Mutating a nanobody against a Streptomyces acyl carrier protein

The target is an acyl carrier protein from Streptomyces: MSIPPEYLPDSIDQVDPAAVLAMVSEVLGIDVPVDGTFIGHGGDSFNAVVLIFRIHEAWGVEMDLLTVLNSTPNGIIQALNAALAEIQR

The starting nanobody, numbered sequentially along its chain, is: QVQLVESGGGSVQAGGSLRLSCAASGYSITNYEMAWFRQAPGKGDERVAVIIPRFGVGNYADSVKGRFTISQDNAKNTVYLQMNSLKPEDTALYYCASGKVGGTNPDDYNWGQGTQVTVSS

Structure prediction before any mutation:
Amino acid sequence: MSIPPEYLPDSIDQVDPAAVLAMVSEVLGIDVPVDGTFIGHGGDSFNAVVLIFRIHEAWGVEMDLLTVLNSTPNGIIQALNAALAEIQR
Amino acid sequence: QVQLVESGGGSVQAGGSLRLSCAASGYSITNYEMAWFRQAPGKGDERVAVIIPRFGVGNYADSVKGRFTISQDNAKNTVYLQMNSLKPEDTALYYCASGKVGGTNPDDYNWGQGTQVTVSS
Repeated sequence: MSIPPEYLPDSIDQVDPAAVLAMVSEVLGIDVPVDGTFIGHGGDSFNAVVLIFRIHEAWGVEMDLLTVLNSTPNGIIQALNAALAEIQR
Repeated sequence: QVQLVESGGGSVQAGGSLRLSCAASGYSITNYEMAWFRQAPGKGDERVAVIIPRFGVGNYADSVKGRFTISQDNAKNTVYLQMNSLKPEDTALYYCASGKVGGTNPDDYNWGQGTQVTVSS
């Protein structure tokens, strides 16, 4: 009998993926699918910095500019969840 | 008290250059969005350039891309607009504004008094 993966404690926040997708879409002014990079969807350095500030305001995490530019929306979600786990550890 | 004071406006012939300055006091510009707006007679306000000084990244209206450059000196708490290849249609009152990064509500901005730029043909 295998033991299921340890359930994350209630004190470790994971972001709602829909909230991140909505934020990315708002910054870029389009409905952004979960694939394709921020640059690939037409994002530039200015848009990426706006997103960095909004993420910090919402979740207290400052993301790296090159990471944002070169990540898919799912990659941004994964990086954000990883950073939140580190802050809450 | 928060203040934005523009300078560097004046009259220039078409094809010429001017450099506008916006000195901020009462707060640090670093974590704010800083922008230049212009208003020509009989026209609405146009945001011509924006910068986020913490990252030194900016953006431009299509009407000024390649001709105007926004920059900052965080140590002097100042933002600049270098205007090259000026055209008569660039004639306007130029305003400096400061607000929350990514903000869209002009009522939340701090505004300067403006500096006049006049470009004659």

Every structure and binding outcome here is a computed prediction, with no measured affinity behind it.

The starting nanobody is the baseline. The first candidate has leucine in place of Tyr32 (CDR1), alanine in place of Gly58 (CDR2) and glutamate in place of Gly102 (CDR3). Tyr32 makes no lasting contact, Gly58 grazes target Phe46, and the Gly102 backbone hydrogen-bonds to target Arg54. Does this candidate retain less affinity than the baseline?

Result: No, it is predicted to hold more, and becomes the baseline. Leu32 and Ala58 leave their contacts unchanged, while Glu102 rests against target Arg54, near the like-charged Glu57. The added surface may help, but no mutation can be credited alone.

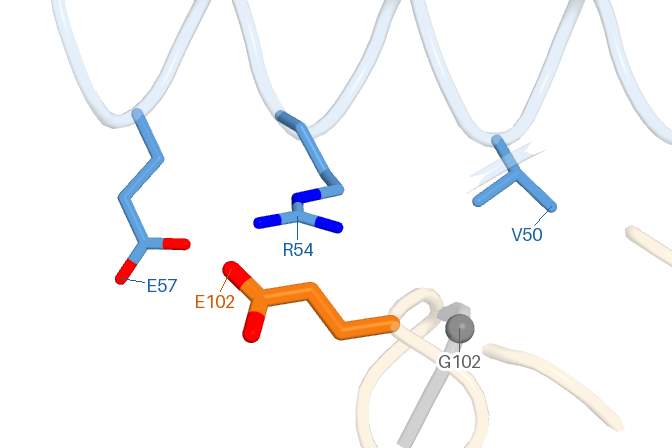
Glutamate (orange) in place of Gly102 (gray), with target Val50, Arg54 and Glu57 (blue). Each close-up shows one of several predicted models, with close polar atoms joined by dashes; the discussion ignores those that don't recur across predictions.

The binder's Asn31, in CDR1, lies against target Phe53. Is aspartate in place of Asn31 harmful or helpful?

Result: Very harmful, the prediction suggests, and the baseline stays. No reliable binding arrangement emerges. The two side chains are nearly the same shape, so the neutral amide probably suits this spot beside an aromatic ring.

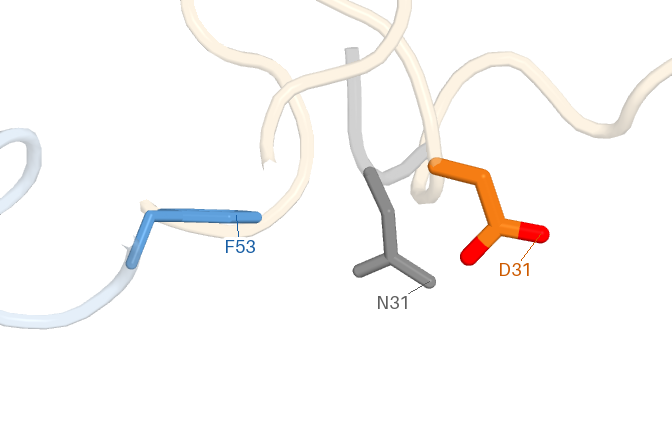
Aspartate in place of Asn31, overlaid on the baseline pose, with target Phe53.

The binder's Glu33 (CDR1), Thr104 and Pro106 (both CDR3) make no lasting target contact. Do glutamine in place of Glu33, aspartate in place of Thr104 and arginine in place of Pro106 strengthen binding?

Result: Yes, predicted binding strengthens, and all three enter the baseline. Gln33 brushes target Phe46, Asp104 brushes target Arg54, and Arg106 stays clear. Binder Glu102 gains contact with Phe53 and Glu57, plus a backbone hydrogen bond to Arg54. Binder Asn31 loosens from Phe53, and Lys100 loses its salt bridge to Glu57. CDR3 may have settled differently, though the mutation responsible is unclear.

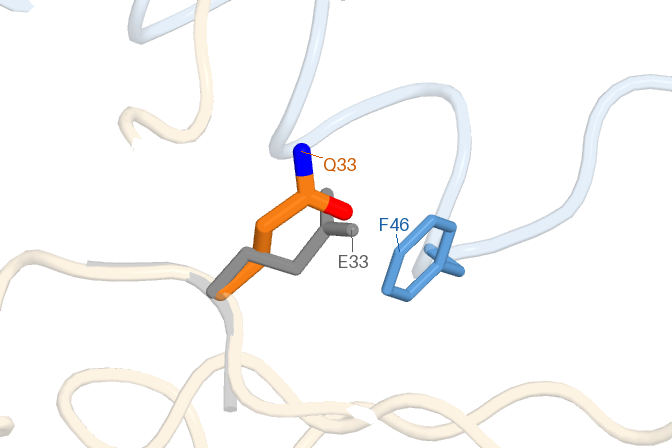
Glutamine in place of Glu33, with target Phe46.

The binder's Asn59, in CDR2, rests on target Phe46. Does aspartate in place of Asn59 sacrifice binding strength?

Result: No, predicted strength is roughly preserved, and the baseline stays. Asp59 keeps the Phe46 contact while sitting near the target's negative Asp44. Its similar shape may matter more than the repulsion.

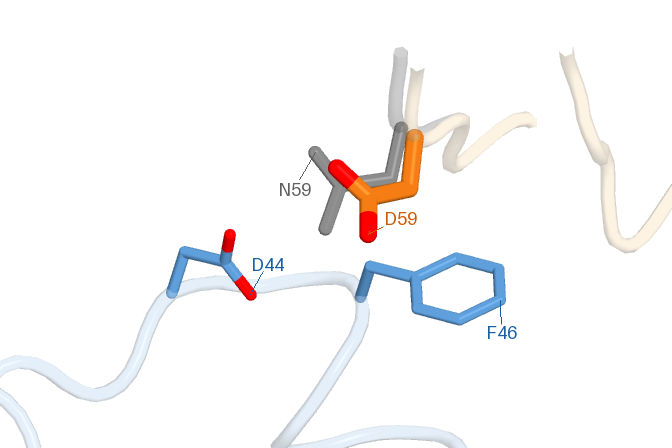
Aspartate in place of Asn59, with target Asp44 and Phe46.

The binder's Val101, in CDR3, nestles against target Val50 and Phe53. Is arginine in place of Val101 an upgrade?

Result: No, a large predicted downgrade, so valine stays. The complex can no longer be placed with confidence. A long side chain probably fits poorly where a compact, nonpolar one meets these helix residues.

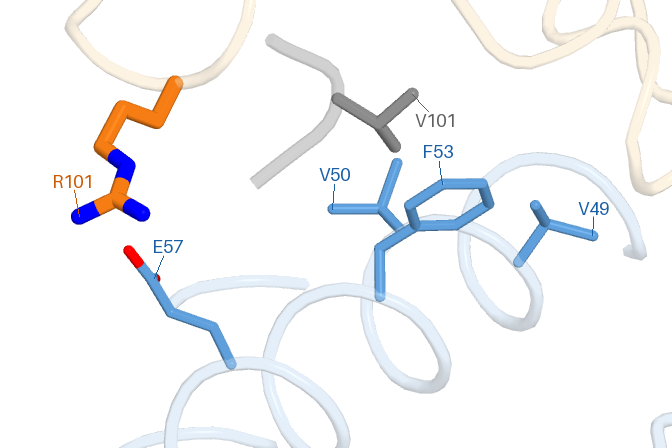
Arginine in place of Val101, overlaid on the baseline pose, with target Val49, Val50, Phe53 and Glu57.

In CDR2, binder Val50 touches target Phe46, binder Ile52 touches Phe46, Val49 and Phe53, and binder Arg54 forms a salt bridge with Glu62. With tryptophan in place of Val50, valine in place of Ile52 and asparagine in place of Arg54, is affinity gained or lost?

Result: Much predicted affinity is lost, and the baseline stands. The docking becomes uncertain. Tryptophan may crowd Phe46, valine offers less surface, and asparagine cannot form a salt bridge, but their effects are inseparable here.

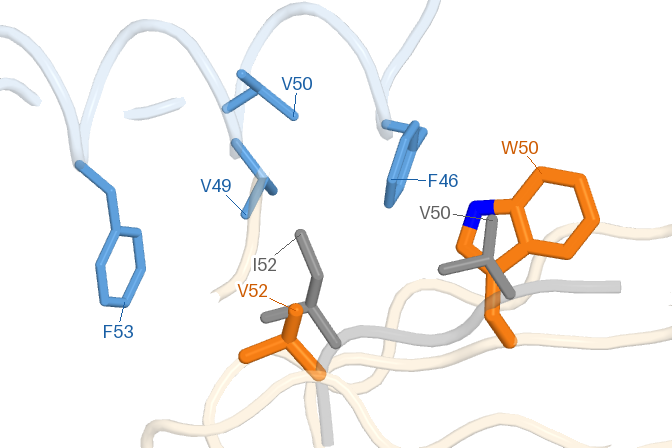
Valine in place of binder Ile52 and tryptophan in place of binder Val50, with target Phe46, Val49, Val50 and Phe53.

The binder's Asp104 only skims target Arg54. Does the candidate with isoleucine in place of Asp104 retain less affinity?

Result: Yes, it is predicted to retain less, so aspartate stays. Ile104 still skims Arg54, but three other contacts disappear: binder Ile52 with Phe53, binder Arg54 with Glu62, and binder Val101 with target Val50. An acid near the target's arginine may help seat the whole binder.

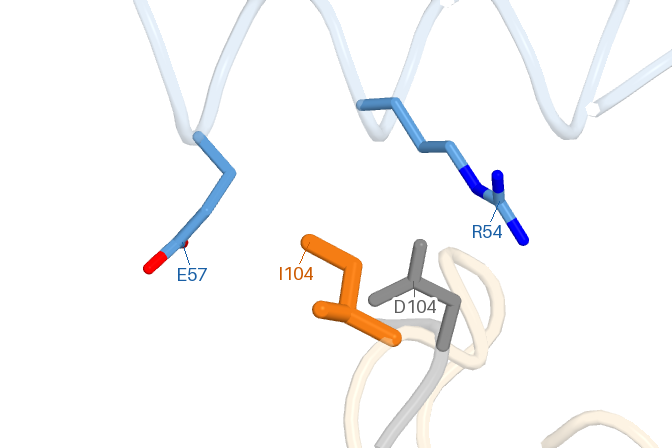
Isoleucine in place of Asp104, with the baseline binder overlaid on the new pose, beside target Arg54 and Glu57.

Consider again binder Val101, against target Val50 and Phe53. Is leucine in place of Val101 harmful or helpful?

Result: Severely harmful, by prediction, and the baseline is kept. No dependable pose is found. Leucine is nonpolar like valine but longer and branched farther out, so this site appears to select for size and shape.

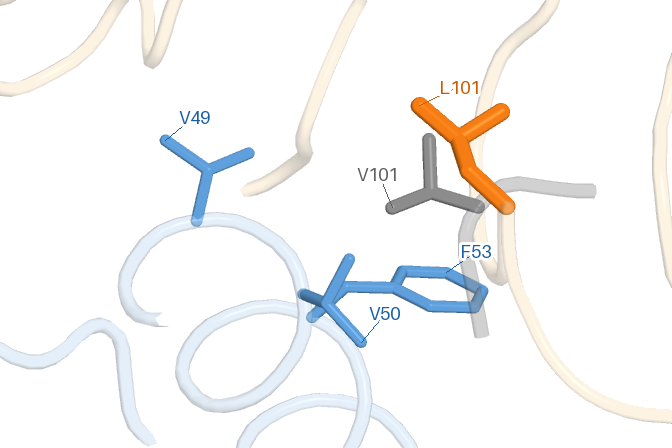
Leucine in place of Val101, with target Val49, Val50 and Phe53.

Binder Val57, in CDR2, meets target Ser45, Phe46 and Val49. Binder Asn59 meets Phe46, and Val101 meets target Val50 and Phe53. Do leucine in place of Val57, lysine in place of Asn59 and tyrosine in place of Val101 strengthen binding?

Result: No, modelled binding gets far weaker, and none is kept. The binder's position becomes unresolved. Tyrosine is a likely culprit, since larger residues at 101 also fare badly alone, which leaves the other two mutations unjudged.

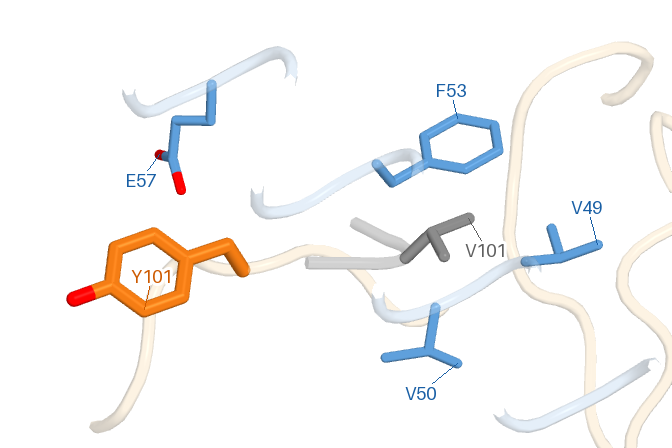
Tyrosine in place of Val101, overlaid on the baseline pose, with target Val49, Val50, Phe53 and Glu57.

Binder Glu102 lies along target Phe53, Arg54 and the like-charged Glu57, with a backbone hydrogen bond to Arg54. Does aspartate in place of Glu102 sacrifice binding strength?

Result: Yes, predicted strength is sacrificed, so glutamate stays. Asp102 still touches Arg54 and keeps its charge near Glu57, but loses the hydrogen bond and the snug contact with Phe53 and Glu57. Those losses probably explain the drop, since the charge is unchanged.

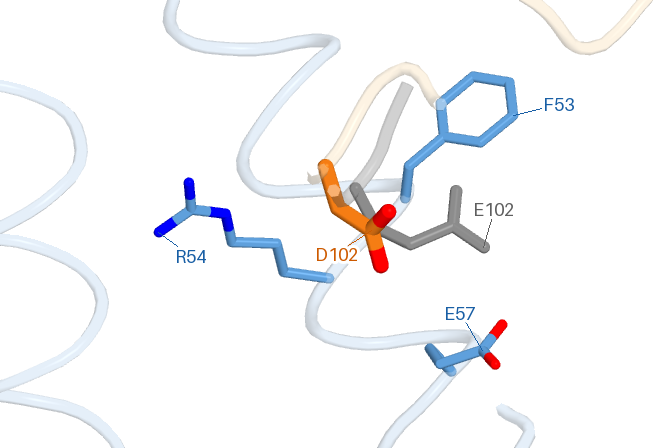
Aspartate in place of Glu102, with target Phe53, Arg54 and Glu57.

Binder Asn31 now lightly touches target Phe53, while binder Val50 and Asn59 lean on Phe46. Is the candidate with leucine in place of Asn31, threonine in place of Val50 and leucine in place of Asn59 an upgrade?

Result: No, a steep computed downgrade, and the baseline remains. No convincing complex forms. Threonine brings a hydroxyl to a nonpolar contact, and the leucines remove polar amides, so any of them could contribute.

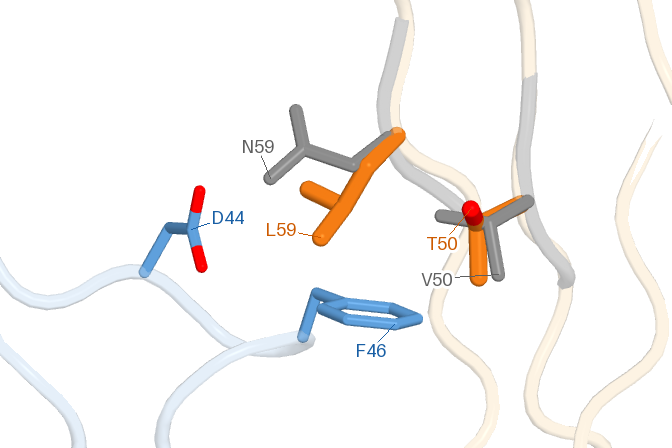
Leucine in place of Asn59 and threonine in place of binder Val50, overlaid on the baseline pose, with target Asp44 and Phe46.

Binder Val50 touches target Phe46, Val101 touches target Val50 and Phe53, and Glu102 spans Phe53, Arg54 and Glu57. With methionine in place of Val50, leucine in place of Val101 and asparagine in place of Glu102, is affinity gained or lost?

Result: Predicted affinity falls sharply, and the baseline holds. The pose is again uncertain. Leu101 does this on its own, so little can be learned about its companions.

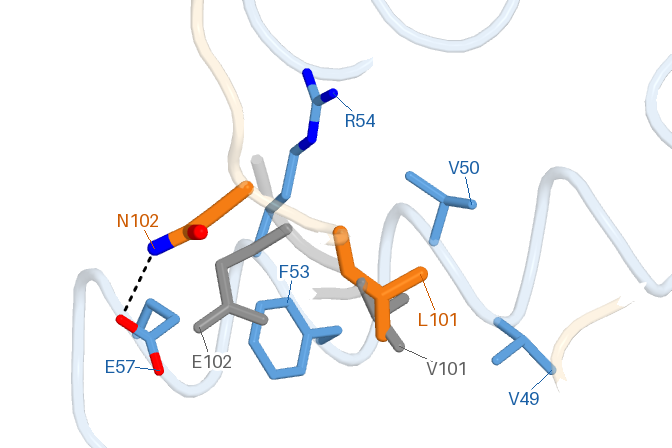
Asparagine in place of Glu102 and leucine in place of Val101, with target Val49, Val50, Phe53, Arg54 and Glu57.

In CDR2, binder Ile51 grazes target Phe46, binder Ile52 contacts Phe46, Val49 and Phe53, and Phe55 covers Val49 and Phe53. Does the candidate with tyrosine in place of Ile51, valine in place of Ile52 and leucine in place of Phe55 retain less affinity?

Result: Yes, far less is predicted, and all three are dropped. No trustworthy arrangement remains. Shrinking two central hydrophobic side chains may loosen the fit, or tyrosine may distort the loop.

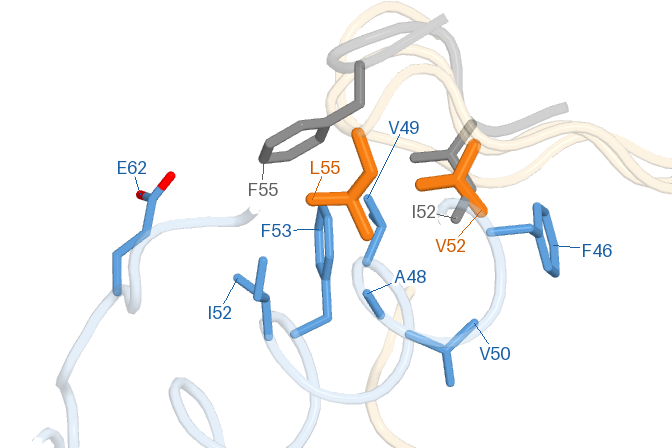
Leucine in place of Phe55 and valine in place of binder Ile52, overlaid on the baseline pose, with target residues including Phe46, Val49 and Phe53.

The binder's Gly103, in CDR3, has no lasting contact with the target. Is phenylalanine in place of Gly103 harmful or helpful?

Result: Helpful, the prediction suggests, and Phe103 joins the baseline. It lies against target Arg54, while binder Glu102 eases off Glu57. An aromatic ring can pair with arginine's flat, positive end or cover its carbon stem, which plausibly explains the gain.

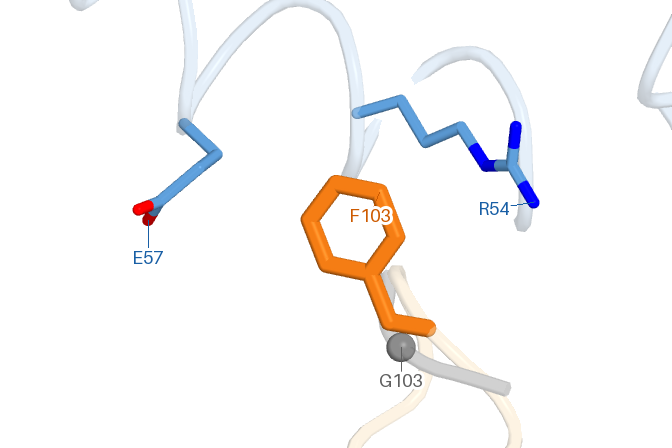
Phenylalanine in place of Gly103, with target Arg54 and Glu57.

Binder Ile52 contacts target Phe46, Val49 and Phe53, and Val57 contacts Ser45, Phe46 and Val49. Binder Glu102 contacts Phe53 and hydrogen-bonds through its backbone to Arg54. Do valine in place of Ile52, alanine in place of Val57 and threonine in place of Glu102 strengthen binding?

Result: No, predicted binding gets weaker, and the baseline stays. Val52 and Ala57 keep the same partners. Thr102 touches Phe53, Arg54 and Glu57 and hydrogen-bonds to Glu57, but the backbone bond to Arg54 is gone. Three smaller side chains may fill the interface less well, even with the repulsion removed.

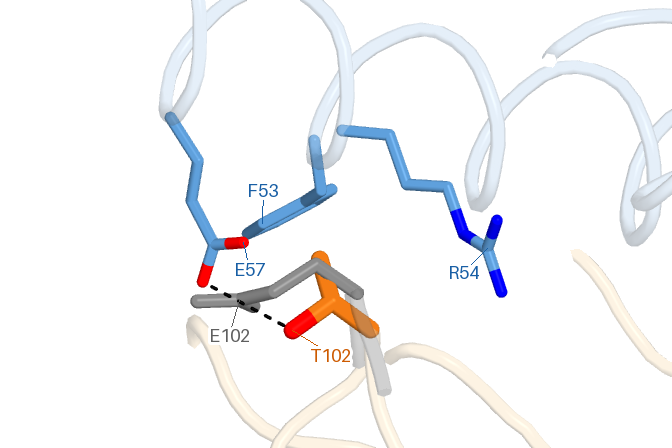
Threonine in place of Glu102, with target Phe53, Arg54 and Glu57.

Binder Phe55 now sits against target Val49, Ile52 and Phe53. Does glutamine in place of Phe55 sacrifice binding strength?

Result: Yes, a great deal of predicted strength, so phenylalanine stays. The binder finds no clear placement. This hydrophobic patch probably needs the broad, nonpolar face of a ring.

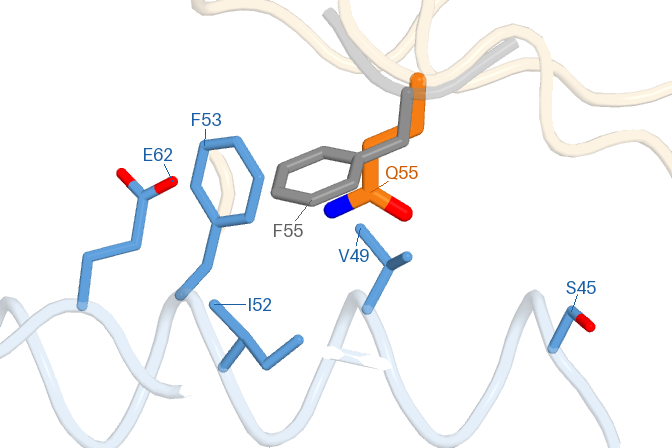
Glutamine in place of Phe55, overlaid on the baseline pose, with target Ser45, Val49, Ile52, Phe53 and Glu62.

Binder Asn31 is back against target Phe53, Gln33 brushes Phe46, and binder Arg54 pairs with Glu62. Is the candidate with methionine in place of Asn31, tyrosine in place of Gln33 and lysine in place of Arg54 an upgrade?

Result: No, a major predicted downgrade, and the baseline is unchanged. The pose cannot be pinned down. Lysine keeps the positive charge, so either arginine's geometry matters or the bulkier CDR1 residues interfere.

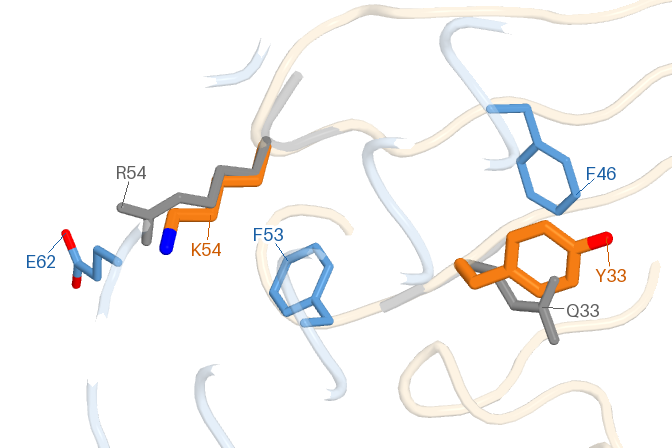
Lysine in place of binder Arg54 and tyrosine in place of Gln33, with target Phe46, Phe53 and Glu62.

Binder Ile52 meets target Phe46, Val49 and Phe53, Glu102 meets Phe53 and Arg54, and Phe103 meets Arg54. With alanine in place of Ile52, tryptophan in place of Glu102 and tyrosine in place of Phe103, is affinity gained or lost?

Result: It is lost heavily in the prediction, and the baseline stands. No credible docking survives. Alanine may leave a hollow and tryptophan may crowd the helix, though no mutation is isolated.

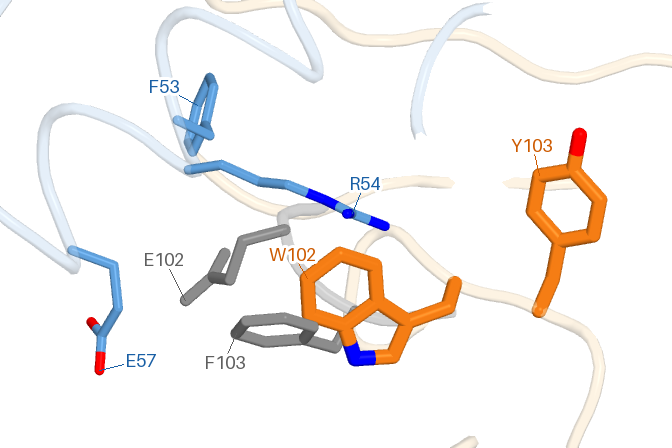
Tryptophan in place of Glu102 and tyrosine in place of Phe103, overlaid on the baseline pose, with target Phe53, Arg54 and Glu57.

The best design carries Leu32, Gln33, Ala58, Glu102, Phe103, Asp104 and Arg106. Its interface is confidently modelled, and its predicted binding is far better than at the start: QVQLVESGGGSVQAGGSLRLSCAASGYSITNLQMAWFRQAPGKGDERVAVIIPRFGVANYADSVKGRFTISQDNAKNTVYLQMNSLKPEDTALYYCASGKVEFDNRDDYNWGQGTQVTVSS

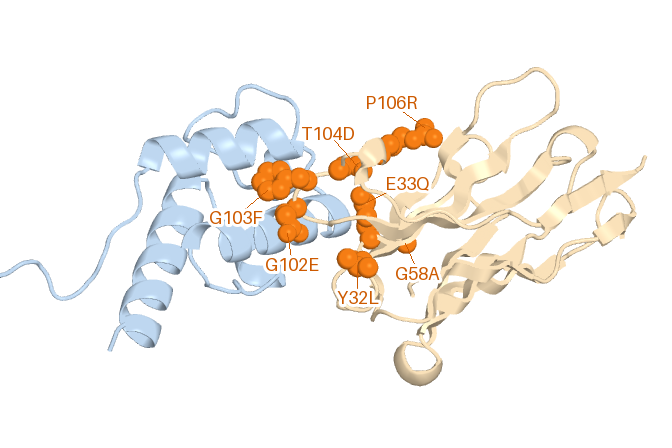
The final complex, with the target pale blue, the binder pale orange and the mutated side chains as orange spheres.

The predictions favor a close, nonpolar fit over the target's helical patch of Phe46, Val49, Val50, Ile52 and Phe53. On the binder, that means aromatic Phe55 and compact Val101, supported by Val50, Ile52 and Val57, whose individual roles are less certain because they change only in combinations. Around the patch, the predictions favor neutral Asn31 beside Phe53, binder Arg54 paired with Glu62, and Glu102, Phe103 and Asp104 gathered near target Arg54. Position 59 accepts asparagine or aspartate.

The changes to avoid are a larger side chain at 101, glutamine at 55, aspartate at 31 or 102, and isoleucine at 104. The predicted gains come from mutating positions that offer the target little or no side-chain contact, while leaving the hydrophobic center intact.